A tryptophan, set between a proline and a histidine in a loop, is the landmark of this site on a bacterial dihydrofolate reductase, the enzyme that reduces dihydrofolate to tetrahydrofolate. The binder is a miniprotein of 85 residues. Every structure and outcome described here is a computed prediction, untested by experiment.

The target sequence is: MQALSLIVAHADNRVIGHNNQLPWHLPEDLKRFKQLTMGHHIIMGRKTYESLGRLLPGRTTVIVTRDTEYTVEGAKVVHSLPQALAACAGDEEPFLIGGAEMYAQGLPYVTRLYITRVYAHVGGDAFFPEIEMHEWELVSEEGHTSENGLHYSDMVYQRR

The starting binder sequence is: MEKILKKLEKAAKEYGLDTKENLKKVEKELEKEYKKAQEVLKNADKGYSYVFNIKLKDKDGKPYLVYVQISKGDLKAKIDIEPLD

Structure prediction before any mutation:
């Protein structure tokens, strides 16, 4: 059984993005993202890869797209979530990193959630799907205030 | 809203983003988002924030992202500007 973790930062209104960009400036969360994902596979949709614009050092990029002609040198391109999981064989903790459509499709396969809850209402056009909270056990929660004054919590959930 | 607009325009000028086109966009976007912020923050706790961004380009076409954070109980906005690349 392939383990799959999901990592996301979302607002109180579940926004994760606007115009393919993060809607907030939260460098502390970017540092945590890097620390958690280093050495692992990161699974993303084509739009998410294209908004990054590069391969992230130290991670193995897996791109999910229906376009059979799409290729990226240095990345694994696959055409379904099951194919993405197969491409991550041998990794103890691959990460699903977005976007919204990939989160929705991938959530049934996920056993661990790393959620940064940003305590703000955010104008945006991409949303994290609602989850069934009774299916998840909160393992840790740590509250913070960023240097720019945004309140957020690092939350880790495990599937019951 | 007028104080936030002046702050945005000053910040845009500091980054060389104060073209007529950009300043019109800033005013239009702020007007729309400020209305939403007022509605959201009306019943919010002190310190709760409404956050949005505005995408601008300089004269050379280089893209920037302007982050705006409006907080309940402090009508000042925090503004951050970063190049997109």
């Amino acid at each position: 059984m392939q383990a799959l973790s999901l990592i996301v930062a979302h607002a109180d209104n579940r926004v994760i993005g606007h115009n393919n960009q993060l809607p907030w400036h939260l460098p502390e969360d970017l540092k945590r993202f890097k620390q958690l994902t280093m050495g692992h596979h990161i699974i993303m949709g084509r739009k998410t890869y294209e908004s990054l614009g590069r391969l992230l050092p130290g991670r193995t990029t897996v791109i999910v797209t229906r376009d059979t002609e799409y290729t990226v040198e240095g990345a694994k391109v696959v055409h379904s979530l099951p194919q993405a999981l197969a491409a991550c064989a041998g990794d103890e903790e691959p990460f699903l990193i977005g976007g919204a459509e990939m989160y929705a499709q991938g959530l049934p396969y996920v056993t661990r959630l790393y959620i940064t809850r940003v305590y703000a209402h955010v104008g945006g056009d991409a949303f994290f799907p609602e989850i069934e909270m009774h299916e998840w056990e909160l393992v840790s929660e740590e509250g913070h205030t960023s240097e720019n004054g945004l309140h957020y919590s690092d939350m880790v959930y495990q599937r019951r | 809203m007028e104080k936030i607009l002046k702050k945005l325009e000053k910040a845009a000028k500091e980054y060389g983003l104060d073209t007529k086109e950009n300043l019109k966009k800033v005013e239009k976007e702020l007007e729309k988002e400020y209305k939403k912020a007022q509605e959201v923050l009306k019943n919010a706790d002190k310190g709760y924030s409404y956050v949005f961004n505005i995408k601008l380009k300089d004269k050379d076409g280089k893209p920037y992202l302007v982050y705006v954070q409006i907080s309940k109980g402090d009508l000042k906005a925090k503004i951050d500007i970063e190049p997109l690349d």

The tryptophan is the target's Trp24, part of a loop that presents side chains from His18 to His25. The binder meets this loop with the face of a three-stranded sheet. Its first strand also forms backbone hydrogen bonds with His121 and Gly123 in a second target loop, and its other strands reach the target's Asn148 and Leu150. Each mutant is made from the best design so far and compared with it.

Tyr67Ile in the binder is expected to leave affinity for the target about the same. The tyrosine, on the second strand, lies against the target's Pro23, Trp24 and His25, whereas the smaller isoleucine only grazes Pro23. Nearby, the binder loses its hydrogen bond to the backbone of target Leu22 but gains contact with Val122, and its Gln69 takes over from Lys78 in bonding to the backbone of target Asn148. Gains and losses may roughly cancel. The starting design stays in place.

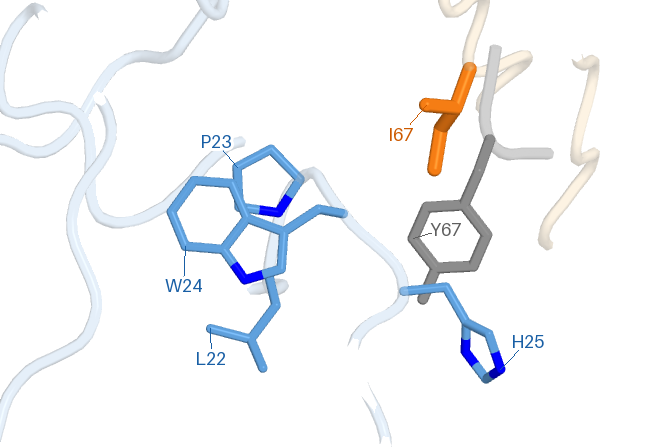
Tyr67Ile beside the target's Pro23, Trp24 and His25, with the old side chain in gray, the new one in orange and target residues in blue. These views use one predicted model apiece and draw its polar contacts as dashes; the text counts only contacts that most of the models share.

Versus the starting design, Tyr67Ile + Glu82Leu is predicted to bind better. Ile67 now rests on the target's Trp24, and Leu82, on the third strand, lies against His25 as the glutamate did. Binder Asn53 exchanges its hydrogen bond to the backbone of target Leu22 for one to His18. Since Tyr67Ile alone makes little difference, the gain points to Leu82, by itself or in concert with Ile67. Leucine can cover a histidine ring without the cost of stripping water from a charged group. Both replacements are carried forward.

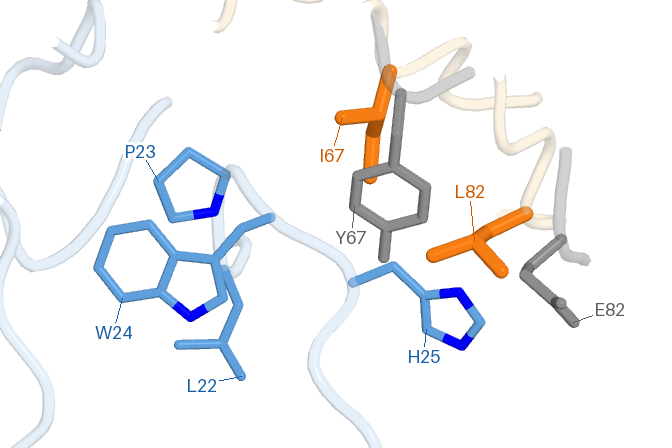
Tyr67Ile + Glu82Leu with the target's Leu22, Pro23, Trp24 and His25.

In the Val51Ile + Lys55Ile mutant, predicted recognition of the target is improved over the best design so far. Both positions lie on the first strand. Residue 51 keeps its backbone hydrogen bonds to the target's His121 and Gly123, and its extra carbon extends its reach from Val122 alone to Ala120 and Leu150 as well. Ile55 touches target Asn19, where the lysine had no lasting contact. Isoleucine suits both a strand and a nonpolar surface, so either replacement could be responsible. Both are kept.

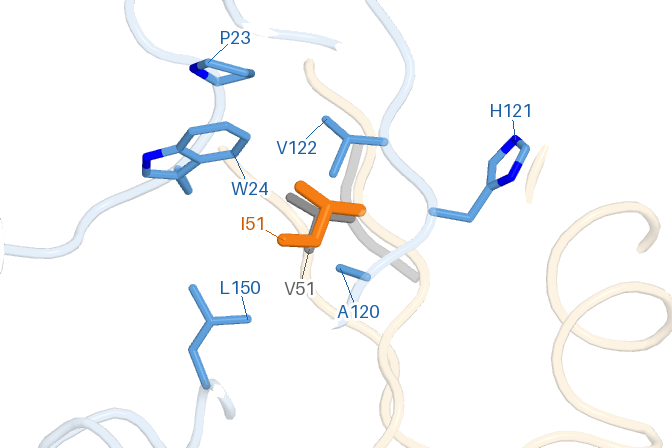
Val51Ile among the target's Trp24, Ala120, His121, Val122 and Leu150.

Asp80Phe in the binder is expected to raise affinity for the target. The aspartate, on the third strand, touches only the target's His25, while the phenylalanine spans His25 and Asn148. Binder Gln69 also forms a hydrogen bond to the Asn148 backbone. A broad nonpolar ring probably covers the space between these two target loops better than a short, charged side chain can. This mutant becomes the best design so far.

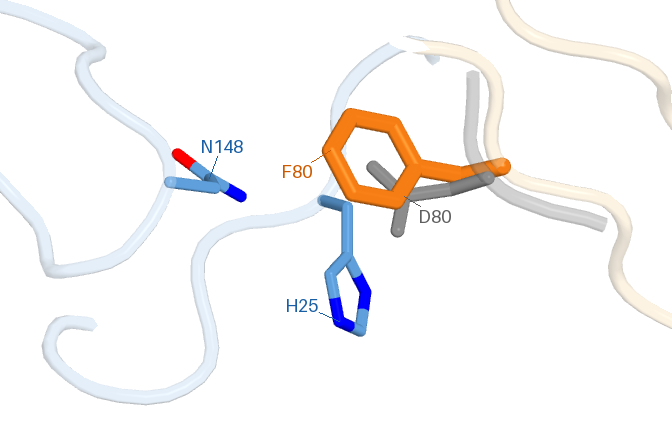
Asp80Phe with the target's His25 and Asn148.

Against the best design so far, Phe80His + Asp85Gln is predicted to bind less well. His80 gains a hydrogen bond to the target's His25 but no longer reaches Asn148. Residue 85, at the binder's C terminus, has no persistent target contact in either form. A smaller, more polar ring at position 80 is the likelier cause, though the pair does not isolate it. Phe80 and Asp85 are retained.

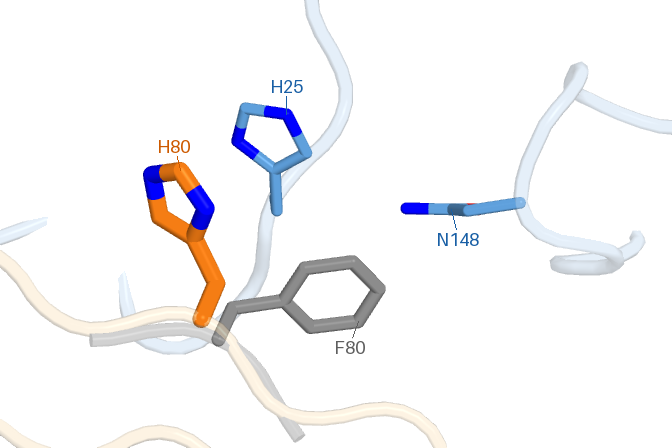
Phe80His with the target's His25 and Asn148.

In the Tyr48Asn + Asp85Tyr mutant, predicted recognition of the target is poorer than in the best design so far. On the first strand, Tyr48 lies against the target's Asp12, Tyr119, Ala120 and His121, and hydrogen bonds to Asp12 and the His121 backbone. Asparagine preserves only the bond to Asp12 and the contact with Tyr119. Position 85 again stays clear of the target. The loss of the tyrosine's broad surface is a plausible explanation, although the terminal replacement may contribute. Neither is adopted.

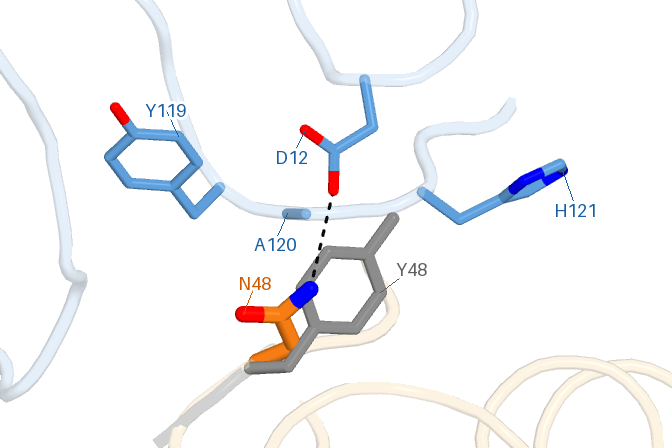
Tyr48Asn with the target's Asp12, Tyr119, Ala120 and His121.

Lys46Asn in the binder is expected to have little effect on affinity. This loop position only brushes the target's His151, whether it holds lysine or asparagine, so its charge seems to matter little. Binder Gln69 slips away from target Leu150 without evident cost. Lys46 stays.

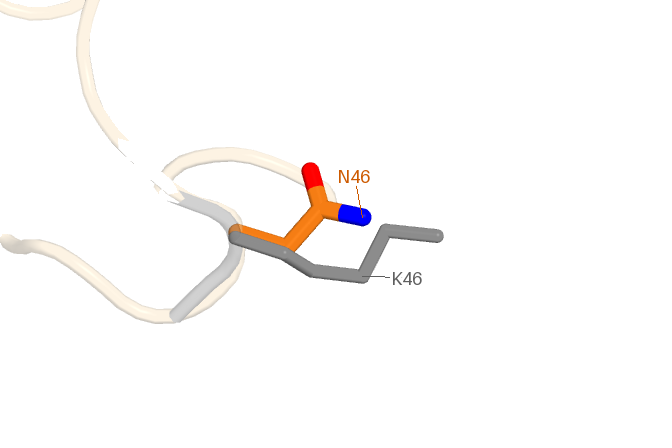
Lys46Asn, with no target residue close enough to be drawn.

Compared with the best design so far, Lys78Ala + Leu82Met is predicted to bind about equally well. On the third strand, alanine gives up the lysine's contact with target Asn148, and methionine, like the leucine in this comparison, makes only glancing contact with His25. The bond from binder Asn53 to target His18 also disappears. Unless the replacements offset each other, Lys78 contributes little and methionine is a fair substitute for leucine. The pair is not carried forward.

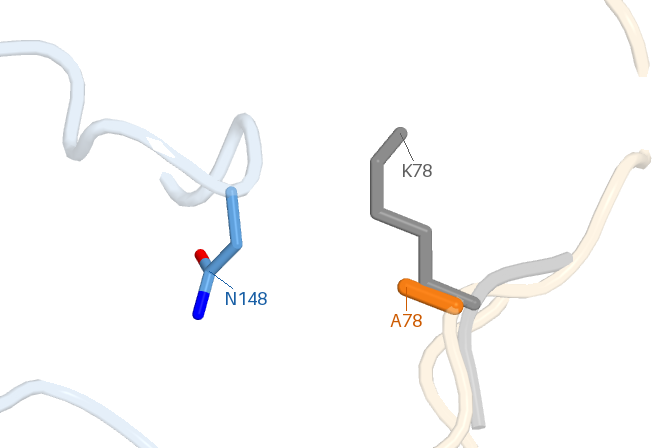
Lys78Ala beside the target's Asn148.

In the Ser49Gln + Ile67Lys mutant, predicted recognition of the target is far poorer than in the best design so far. Gln49, on the first strand, reaches the target's Gly149 backbone and Leu150, but loses the serine's contact with Ala120 and its backbone bond to Tyr119. Lys67 still lies on target Pro23 and Trp24 and adds hydrogen bonds to the backbone of Leu22 and Trp24. These bonds may not repay the cost of burying a positive charge against nonpolar rings, and the longer glutamine may also crowd its neighbors. The two effects cannot be separated, and both replacements are dropped.

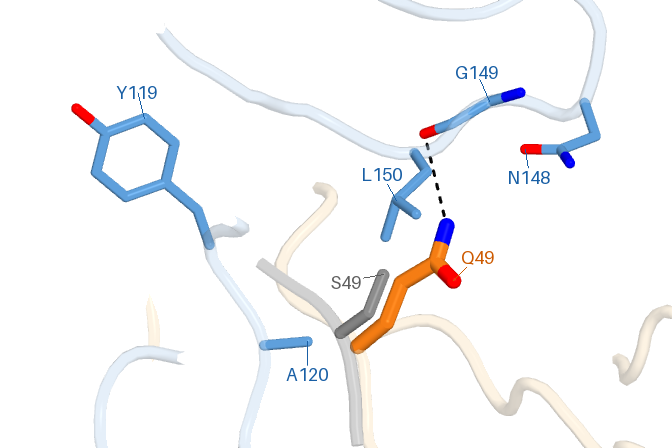
Ser49Gln with the target's Tyr119, Ala120, Gly149 and Leu150.

Leu65Asn in the binder is expected to increase affinity for the target. The leucine, on the second strand, only skims the target's Gln21 and Leu22, whereas the asparagine hydrogen bonds to the Leu22 backbone. Around it, binder Ile51 gains contact with target Trp24, Asn53 with Pro23 and Ile55 with Gln21, though Ser49 loses its backbone bond to Tyr119. A short, neutral amide appears to suit this exposed stretch of target backbone and may help the loop settle against the sheet. Asn65 joins the best design so far.

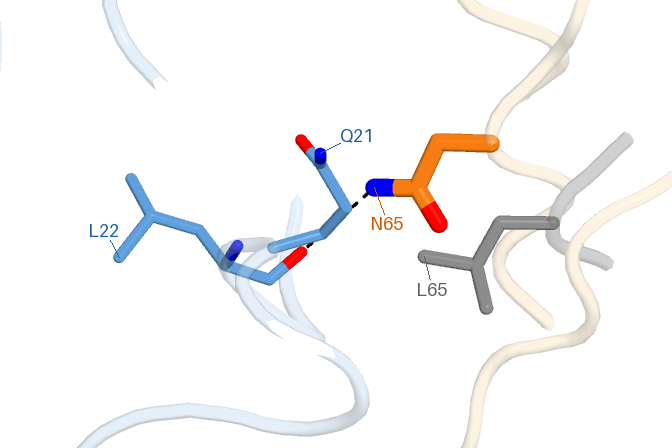
Leu65Asn beside the target's Gln21 and Leu22.

Versus the best design so far, Lys32Tyr is predicted to bind about as well. Position 32 lies on the binder's second helix, where neither side chain engages the target. An aromatic ring there presumably has nothing to cover, and Lys32 is kept.

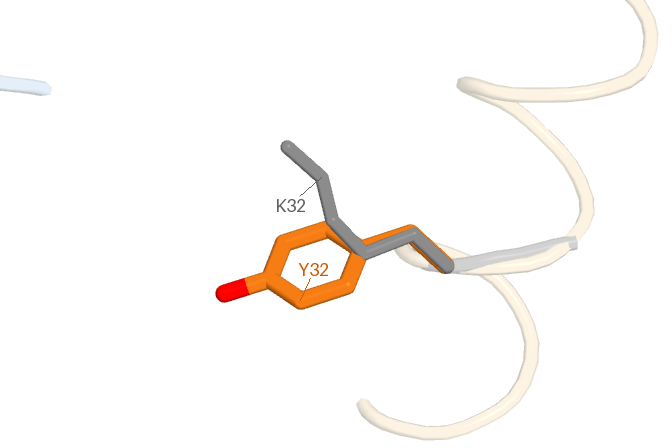
Lys32Tyr, with no target residue near enough to appear.

In the Lys36Glu mutant, predicted recognition of the target is weaker than in the best design so far. This position is one turn along the same helix and likewise has no lasting target contact before or after. The contacts do not explain the result; the charge reversal might act at a distance or through the binder's own fold. Lys36 remains.

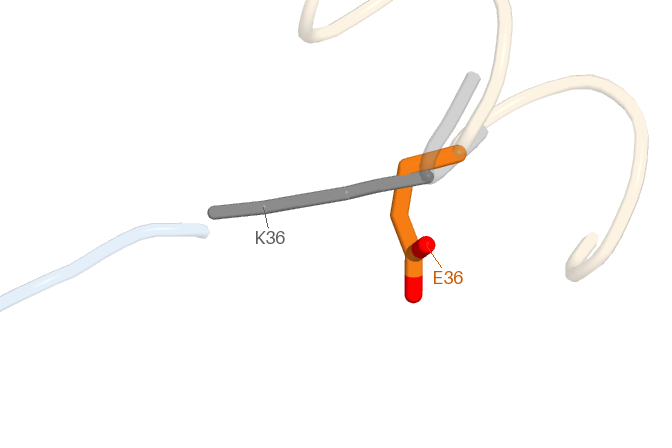
Lys36Glu, with no target residue within drawing range.

Tyr50Phe + Leu82Val in the binder is expected to lower affinity for the target. On the first strand, phenylalanine lies against target His121 just as tyrosine does, lacking only the hydroxyl. Valine, shorter than leucine, scarcely reaches target His25. Poorer coverage of that histidine is the more visible change, but a role for the hydroxyl cannot be excluded. Both replacements are set aside.

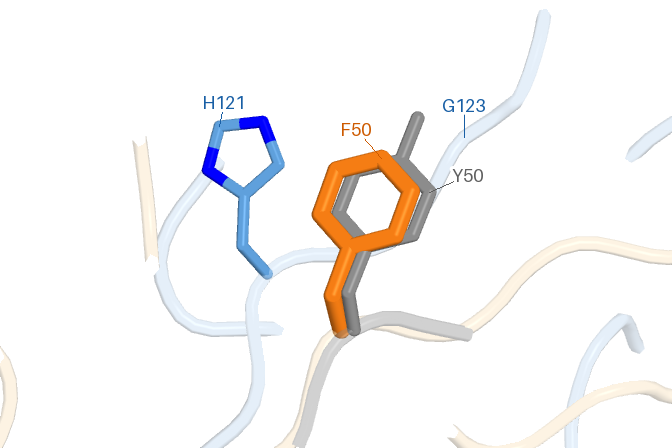
Tyr50Phe with the target's His121 and Gly123.

Relative to the best design so far, Ser49Gly is predicted to bind worse. The backbone hydrogen bond to target His121 survives, so the contacts offer no direct explanation. Glycine is flexible and generally a poor strand former, and it may loosen the segment that pairs with the target. Ser49 is retained.

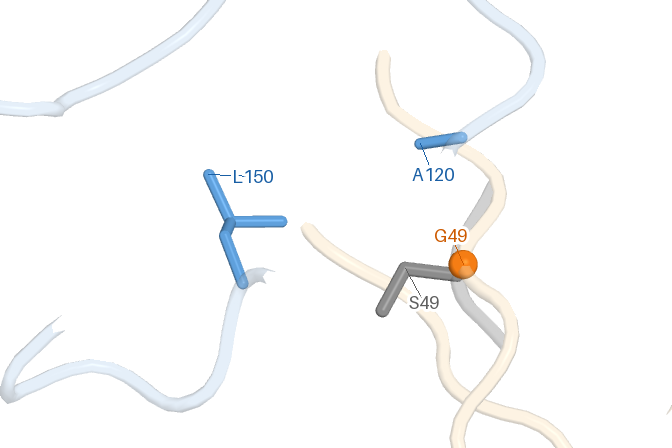
Ser49Gly near the target's Ala120 and Leu150.

In the Lys78Arg + Leu82Phe mutant, predicted recognition of the target falls below that of the best design so far. Arginine reproduces the lysine's contact and backbone hydrogen bond with target Asn148, and phenylalanine lies on His25 as leucine does. With the contacts unchanged, the cause is uncertain. Both side chains are bulkier, and a second ring beside the binder's Phe80 may fit awkwardly. Neither is kept.

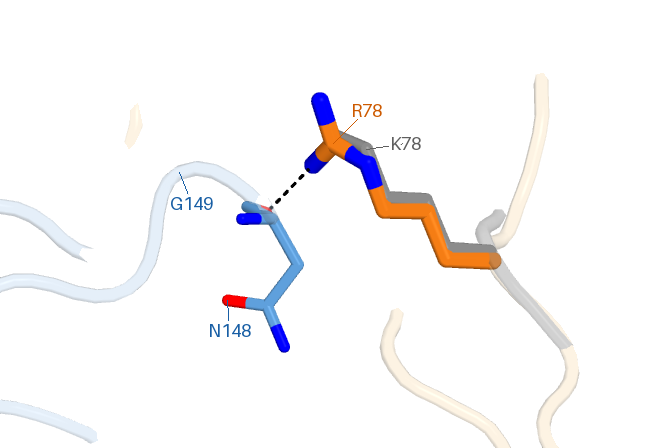
Lys78Arg with the target's Asn148 and Gly149.

Ile51Leu in the binder is expected to leave affinity essentially intact. Leucine keeps the backbone bonds to the target's His121 and Gly123 and the contacts with Trp24, Val122 and Leu150, losing only Ala120. This nonpolar patch seems to accept either isomer. With no clear gain, Ile51 stays.

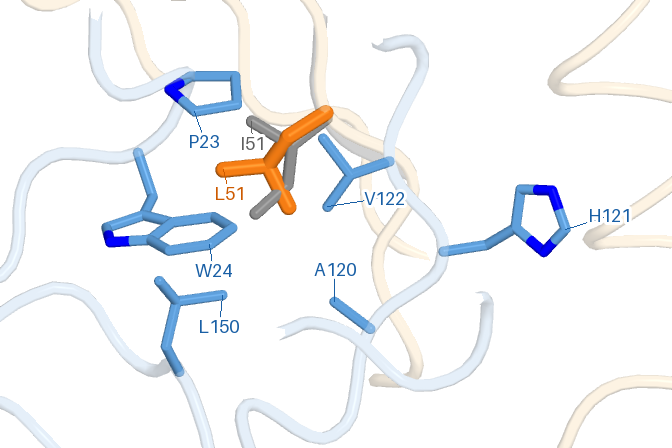
Ile51Leu among the target's Trp24, Ala120, Val122 and Leu150.

Against the best design so far, Phe52Leu + Ile55Leu is predicted to bind more weakly. Residue 52 loses a faint contact with target Pro23, and residue 55 loses Gln21. On the same strand, binder Ile51 parts from the target's Trp24 and Leu150 and loses its backbone bond to Gly123, although hydrogen bonds appear to the backbones of target Tyr119 and Pro23. The pattern suggests that the first strand shifts and seats less well, for which either replacement could be responsible. Phe52 and Ile55 remain.

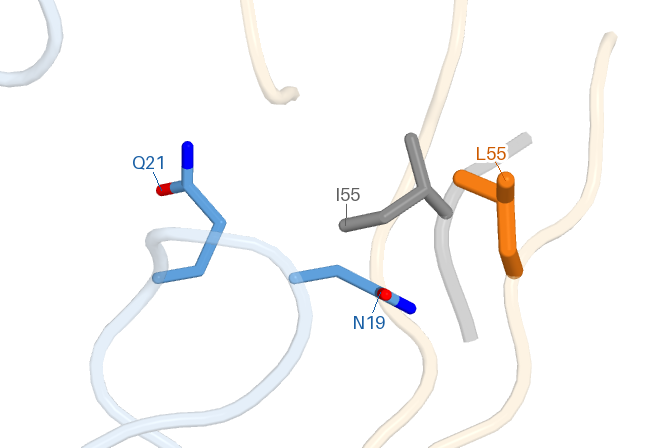
Ile55Leu near the target's Asn19 and Gln21.

In the Ser49Asp mutant, predicted recognition of the target is about equal to that of the best design so far. The backbone bond to target His121 persists, while the binder's Gln69 and Lys78 loosen their hold on target Asn148. Position 49 appears to work mainly through its backbone and to tolerate a short polar side chain, even a charged one. Ser49 is kept.

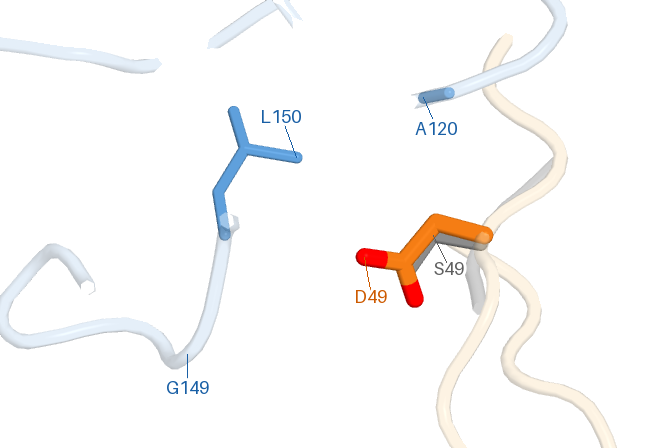
Ser49Asp near the target's Ala120, Gly149 and Leu150.

The best design overall is Val51Ile + Lys55Ile + Leu65Asn + Tyr67Ile + Asp80Phe + Glu82Leu. It is predicted to bind far better than the starting design, and its interface is modelled with confidence.

Its sequence is: MEKILKKLEKAAKEYGLDTKENLKKVEKELEKEYKKAQEVLKNADKGYSYIFNIILKDKDGKPYNVIVQISKGDLKAKIFILPLD

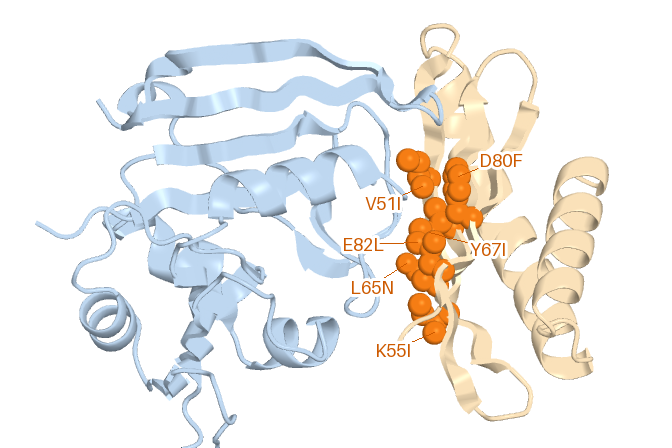
The whole final complex, with the target in pale blue, the binder in pale orange and the side chains that differ from the start as orange spheres.

For this target, the predictions favor a binder strand that pairs through positions 49 and 51 with the backbone of the target's His121 and Gly123. Along that strand, they favor tyrosine at 48 across target Asp12 and Tyr119 to His121, serine or aspartate at 49, and isoleucine or leucine at 51 against target Trp24, Val122 and Leu150. Tyr50, Phe52 and Ile55 are best preserved, though each is tested only as part of a pair.

Facing the target's tryptophan loop, the favored side chains are asparagine at 65 for the Leu22 backbone, an uncharged residue such as isoleucine at 67 over Pro23 and Trp24, phenylalanine at 80 between His25 and Asn148, and leucine or perhaps methionine at 82 on His25. The predictions argue against glycine at 49 and glutamate at 36, and most strongly against glutamine at 49 combined with lysine at 67. Less certainly, they disfavor smaller polar residues at 48 and 80, and valine or phenylalanine at 82. An added hydrogen bond is favored where it replaces a marginal contact, and appears to be a poor trade where it sacrifices nonpolar coverage or buries a charge.